The target was a WXG100 family type VII secretion target from Eubacteriales: MAKSNSSGQVNHLDTINFNETILAFNGYIKRYEGIVSSVDQITGQVLARWDGVGHDAFEKDCKQVQLNLKDIAGIMYDLRDALTNAHSEYMKTDNSLSKSFES

The starting antibody Fv, numbered sequentially along its heavy (H:) and light (L:) chains, was: VH: QVQLVQSGAEVKKPGASVKLSCKASGYNFLVFGMHWVRQAPGQSLEWLGWIFPFLGLMQYSQKFQDRVTITRDTSARTSYMELSSLRSGDTAVYFCARDFGEVPIDEDNYWGKGTLVTVSS VL: DIQMTQSPDSLAVSLGERATINCKSSQSLFDSRLNINLVAWYQQKPGQPPKVLIYWNFYRVSGVPDRFSASGSGTDFTLTISSLQAADVAVYYCHQDYTPPDTFGQGTKVEIK

Predicted structure:
């Protein structure tokens, strides 16, 4: 149950949890990009040893896979940024209301 | 609680191979990468490589890539590091270390206690 | 490979005084998308594995005393122990995971003067 502070105190619990959520997002993005890098390294090793028909087609497919994985990372960054922007707008509104009550 | 239990000390002659193990418990072995790092006596830490157990994906330091093999057994929740063509400069303590995992990072140390490998003629 | 250079190699500090360890990388370790520096600081006592104190050159691992802090950005990084305790006698390493291979500084031995 949402409890407005009857004494006029501002509840900043959402701000603390929000910062931890952004930190976790950055952690997941870093781990995801590490895995993508490992896939790139392994496929590059396969390509370096490939001595036959299909090399160029496989290389093209690997590059397209990397672009698709990069797009997924972009979505994760976009979601993090959307959360950051929403939090910033929330803090502006909360600060504005607090100043109104001071006057 | 995260634990990494490493195999015992090894004494080897130049030219031999060594295969070290690191048994993991207290977390999902499949979804966290495992690093292998060594430390020669009185020296700094030297990264050998990394494995992501779910897919068996690995990266090796270019310095070691011709001599090091990192593997895992998912049912045993164990990573292995094999170093071939040993020389006296390979004498070191060999550590396994799990990736940091989720952030914020808890107090737990995500390193094994290390395995001493001594290479002597 | 990214070179990590620490200074000094050893440091003697009186109990309760400030200890400062510097680390310089051969290239920037700042990730602009994550908005972090990919630097970690490790403490190692004799006969023990390294223990991470601070990651992303800012965040203390839970349980690490607040006398440990890190600062700097780009290529220049600093670990500070604001009031040295006897338990802080160890070798300290900076570390980067910006690009493989991971690399470590040569270490800084901290002793009580």

Every structure and outcome here came from a model's prediction, not from an experiment.

The first round tried L:Tyr55Val, at a framework position whose contacts were unknown because the model could not place the antibody reliably. The mutant was predicted to bind worse. Its placement stayed uncertain, leaving no structural explanation.

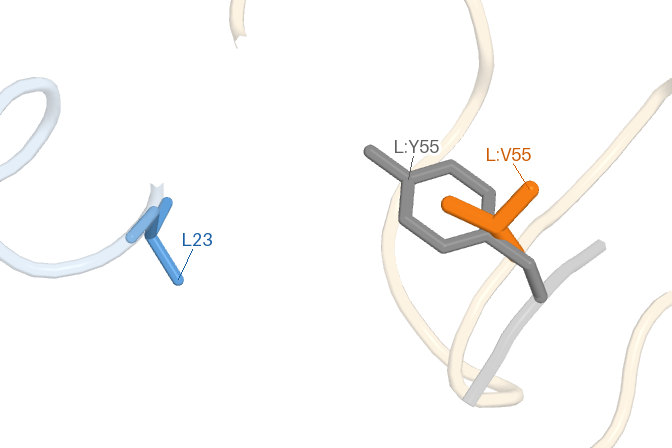
L:Tyr55Val is shown with target Leu23, the old side chain in gray, the new in orange and the target in blue. Dashes in these pictures mark polar contacts in a single prediction; the description keeps to bonds found in a majority of the models.

Round two combined H:Met58Ile + H:Val103His + L:Tyr59Trp, in three loops with no known partners. Together they were predicted to weaken binding, again without a dependable structure to interpret.

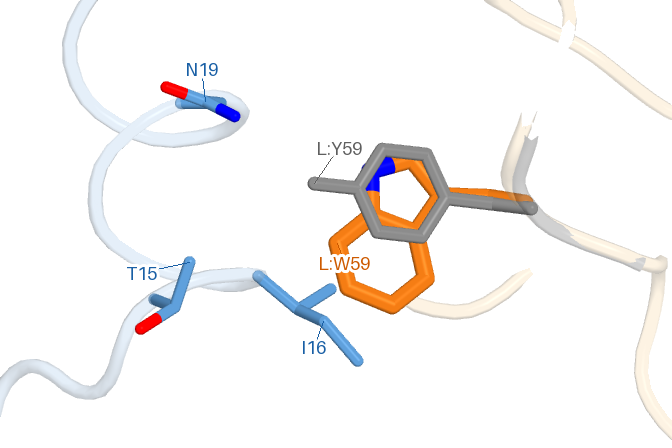
L:Tyr59Trp appears with target Thr15, Ile16 and Asn19, the old binder overlaid on the new pose.

Next came H:Val103Pro + L:Leu38Ser + L:Thr99Asn, also on the unplaced starting design. By the model, this variant was less likely to bind. Its contacts remained unclear, and the start stayed the running best.

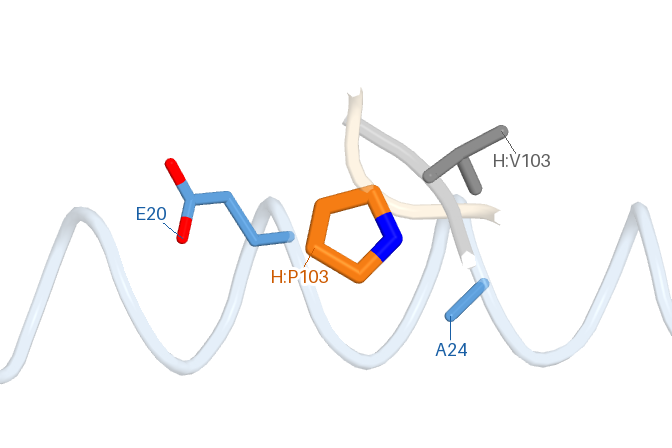
H:Val103Pro appears with target Glu20 and Ala24, the old binder overlaid on the new pose.

Round four made H:Gly33Phe in CDR-H1, replacing a glycine with no established contacts. The design was predicted to bind better and became the running best. The new ring lay against target Arg31, Gly34 and Ile35. A glycine leaves a hollow on a helix surface, and the phenylalanine probably anchored the antibody by filling the one at target Gly34.

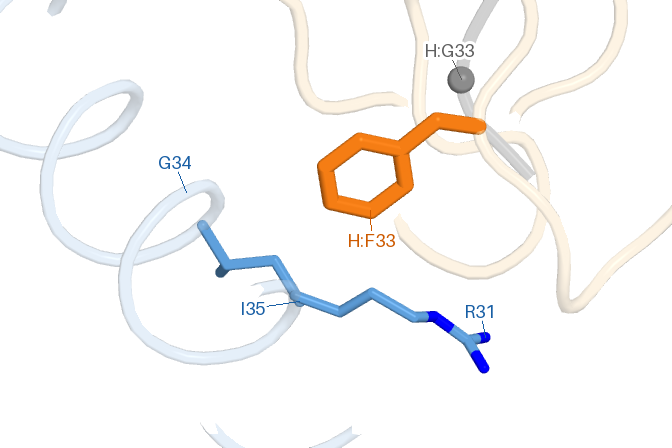
H:Gly33Phe is shown with target Arg31, Gly34 and Ile35.

In round five, H:Met58Pro changed a CDR-H2 residue whose backbone hydrogen-bonded to target Ser38. This was predicted to strengthen binding greatly, and it was carried forward. The proline itself only grazed target Ser38 and Gln41, but H:Trp50 gained a hydrogen bond to that serine, H:Leu57 settled against it, and H:Phe32 met target Arg31. Some light-chain packing was lost. Proline restricts the backbone, so it may have held the loop in a shape that suited its neighbours.

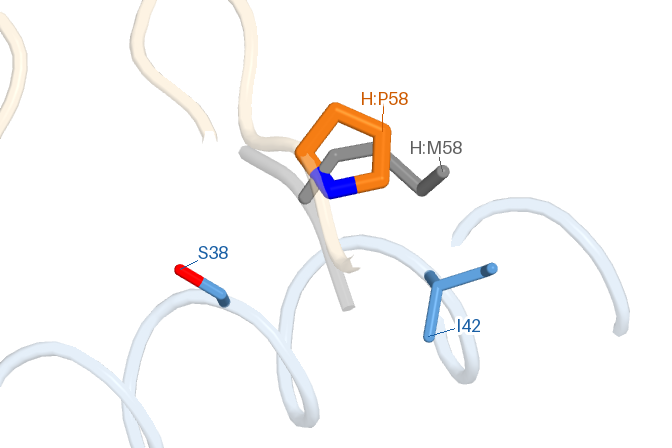
H:Met58Pro is shown with target Ser38 and Ile42.

Round six brought H:Val31Asp + H:Phe32His + H:Gly101Phe. All three old residues met target Arg31: the valine through a backbone hydrogen bond, the phenylalanine by packing, and the glycine only faintly. More likely to bind, by the model, this became the running best. H:Asp31 kept the backbone bond, H:His32 made little contact, and H:Phe101 covered target Gly27, Lys30 and Arg31. L:Asp31 gained a salt bridge to target Lys30, although some other contacts with that lysine and the arginine disappeared. Another ring over a helical glycine plausibly helped, but no single mutation could be credited.

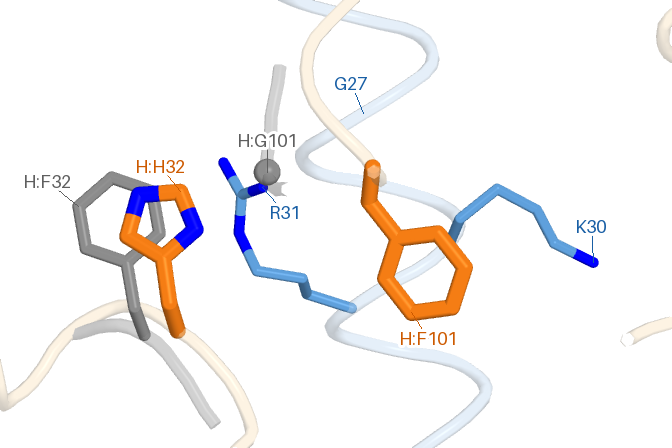
H:Gly101Phe and H:Phe32His are shown with target Gly27, Lys30 and Arg31.

H:Asp31Trp then replaced the aspartate whose backbone bonded to target Arg31. It was predicted to bind worse than the running best. The backbone bond survived and some packing appeared elsewhere, but H:Leu55 left target Ile35 and the salt bridge to target Lys30 broke. A small acid may suit this positively charged patch better than a bulky ring.

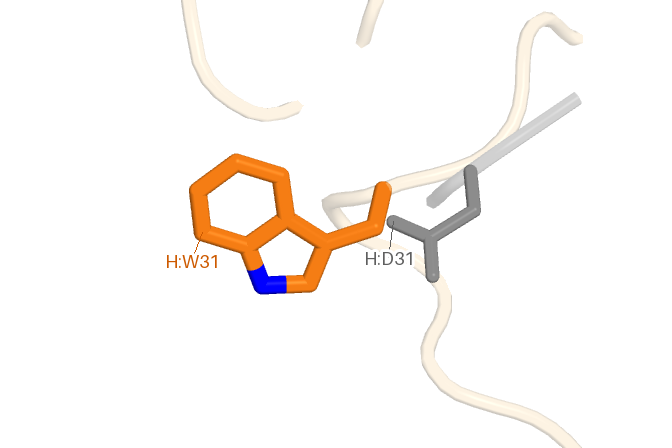
H:Asp31Trp is shown with no target residue near enough to draw.

Round eight, H:Gln59Asn, shortened a side chain that hydrogen-bonded to target Ser37 and Ser38 and rested against target Gln41. The mutation was predicted to weaken binding. Asparagine bonded to target Ser37 and Gln41 but kept only packing at Ser38, and the salt bridge to target Lys30 was lost. Glutamine's extra length was probably needed to bond with both serines.

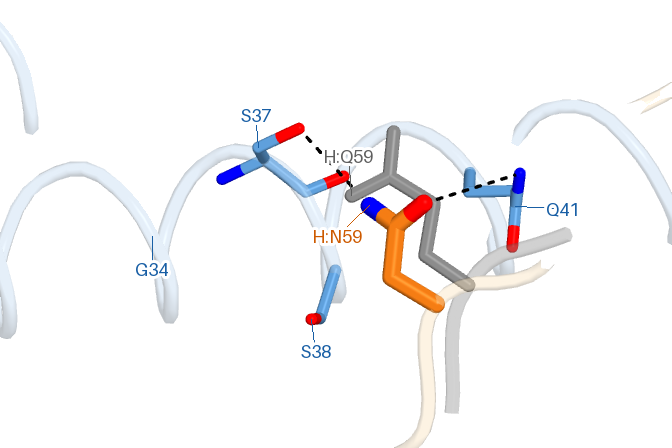
H:Gln59Asn is shown with target Gly34, Ser37, Ser38 and Gln41.

With H:Val103Ile, round nine enlarged a CDR-H3 residue lying against target Leu23. Predicted binding was about the same, so valine stayed. Isoleucine touched the same leucine, its extra carbon apparently adding little.

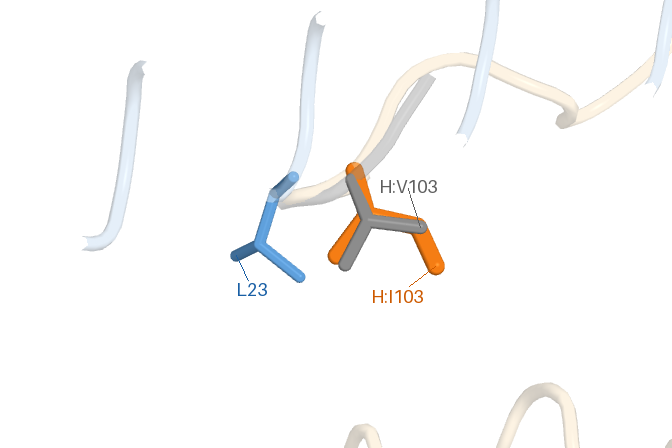
H:Val103Ile is shown with target Leu23.

Round ten joined H:Phe33Lys + H:Phe101Ser + L:Arg33Lys. The two rings had covered target Gly34 and Gly27 and shared target Arg31, while L:Arg33 leaned on target Tyr77 and made a backbone hydrogen bond to target Arg80. This design was far less likely to bind, by the model. The antibody shifted, H:Lys33 found no stable partner, and H:Ser101 merely brushed target Gly27. Since L:Lys33 preserved the arginine's contacts, losing the rings was the likelier cause, though the mutations were not separated.

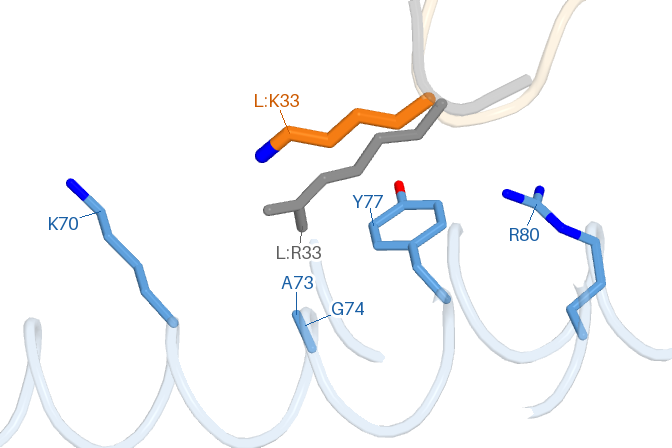
L:Arg33Lys is shown with target Lys70, Ala73, Gly74, Tyr77 and Arg80.

H:Pro58Thr followed, replacing the proline that skimmed target Ser38 and Gln41. It was predicted to bind far worse. Threonine restored the backbone bond to target Ser38, but the antibody moved, H:Trp50 lost its bond to that serine, and packing on target Gly34 and Ile35 diminished. This supported the idea that proline mattered through loop shape.

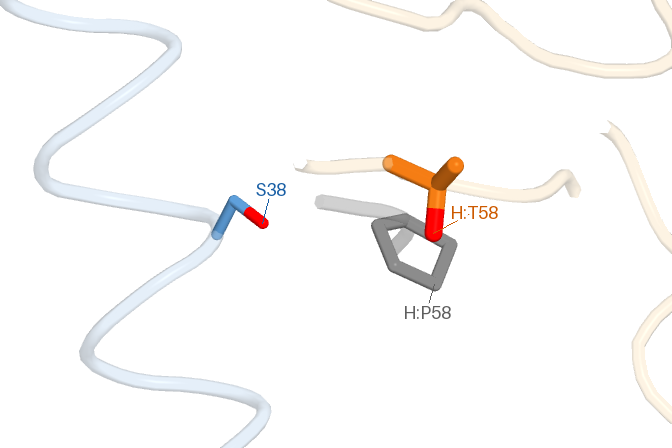
H:Pro58Thr is shown with target Ser38.

Round twelve tested L:Arg33Trp, at the CDR-L1 position touching target Tyr77 and Arg80. The model judged it less likely to bind. Tryptophan kept both contacts, but L:Leu34 came away from target Tyr77, and L:Asp31 lost its salt bridge to target Lys30.

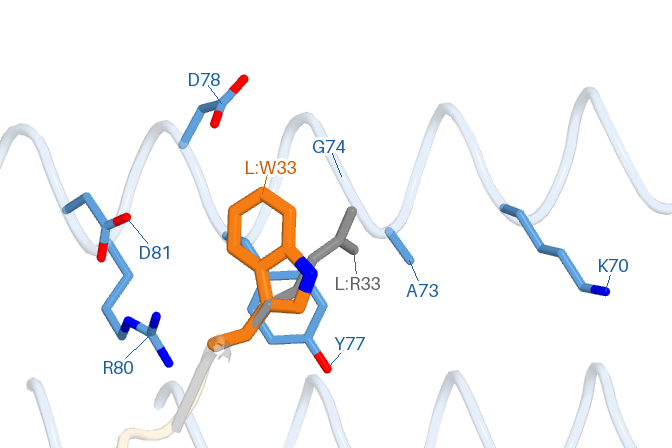
L:Arg33Trp is shown with target residues including Tyr77, Asp78, Arg80 and Asp81.

L:Arg33Leu put a smaller hydrophobic residue in place of the same arginine. This too was predicted to weaken binding. The direct contacts persisted and target Lys30 gained other partners, yet its salt bridge again vanished. With both replacements doing this, arginine may have helped position the loop carrying L:Asp31.

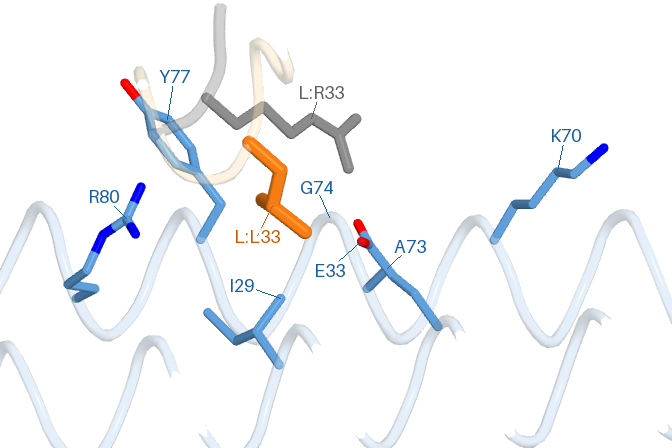
L:Arg33Leu is shown with target residues including Ile29, Glu33, Tyr77 and Arg80.

Round fourteen combined H:Leu55Asn + H:Pro58Gly + L:Leu34Ala. H:Leu55 had touched target Ile35, the proline had grazed target Ser38 and Gln41, and L:Leu34 had spanned target Asn26, Lys30 and Tyr77. The combination was predicted to bind worse. Asparagine made no lasting contact, while alanine kept target Tyr77 and added a backbone bond to target Arg80. Glycine, like methionine and threonine, bonded through its backbone to target Ser38 while H:Trp50 did not. Lost hydrophobic packing and a looser loop could both have contributed.

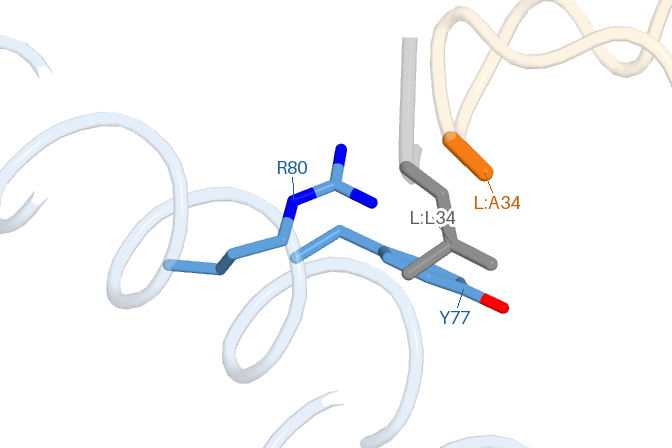
L:Leu34Ala appears with target Tyr77 and Arg80, the old binder overlaid on the new pose.

Next, H:Leu57Tyr changed a leucine nestled against target Ser38, Val39 and Ile42. It was predicted to weaken binding sharply. Tyrosine kept only a glancing contact with the serine, which also lost its bond from H:Trp50 and the bond between its backbone and H:Gln59. The larger, more polar ring probably did not fit.

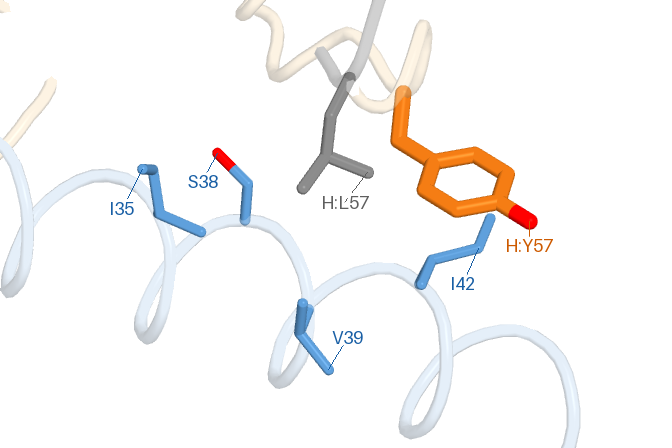
H:Leu57Tyr is shown with target Ile35, Ser38, Val39 and Ile42.

Round sixteen made H:Leu55Phe, where leucine rested on target Ile35. The variant was predicted to bind about as well, and the running best stood. Phenylalanine made the same contact, suggesting room for either hydrophobic shape.

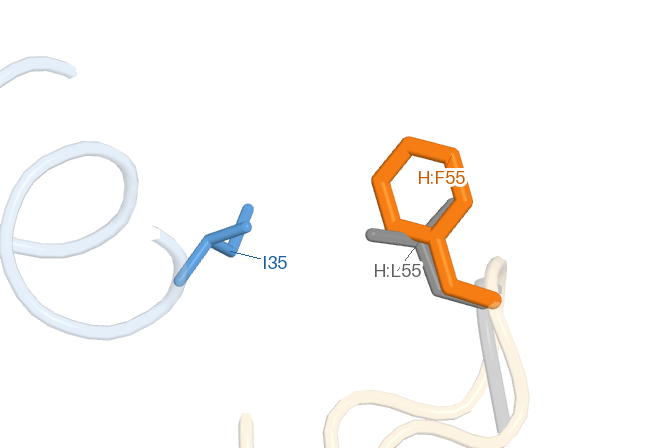
H:Leu55Phe is shown with target Ile35.

The best design overall came from round six and carried H:Val31Asp + H:Phe32His + H:Gly33Phe + H:Met58Pro + H:Gly101Phe. It was predicted to bind far better than the start, with moderate confidence in the modelled interface.

Its sequence was: VH: QVQLVQSGAEVKKPGASVKLSCKASGYNFLDHFMHWVRQAPGQSLEWLGWIFPFLGLPQYSQKFQDRVTITRDTSARTSYMELSSLRSGDTAVYFCARDFFEVPIDEDNYWGKGTLVTVSS VL: DIQMTQSPDSLAVSLGERATINCKSSQSLFDSRLNINLVAWYQQKPGQPPKVLIYWNFYRVSGVPDRFSASGSGTDFTLTISSLQAADVAVYYCHQDYTPPDTFGQGTKVEIK

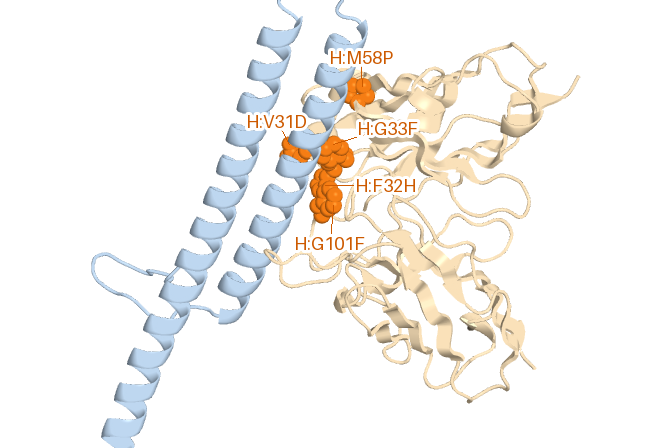
The final complex shows the target in pale blue, the binder in pale orange and the side chains changed from the start as orange spheres.

For this target, the predictions favored aromatic rings at H:33 and H:101, covering target Gly34 and Gly27 and flanking Arg31, with the evidence cleaner for H:33. They favored proline at H:58, with H:Trp50, H:Leu57 and a full-length H:Gln59 gathered around target Ser38. Acids met the positive charges, H:Asp99 pairing with target Arg31 and L:Asp31 with target Lys30, while L:Arg33 and L:Leu34 reached target Tyr77. Leucine or phenylalanine served at H:55, and valine or isoleucine at H:103. The predictions argued against tyrosine at H:57, tryptophan at H:31, a shorter amide at H:59, hydrophobic replacements at L:33, and giving up the proline or the pair of rings.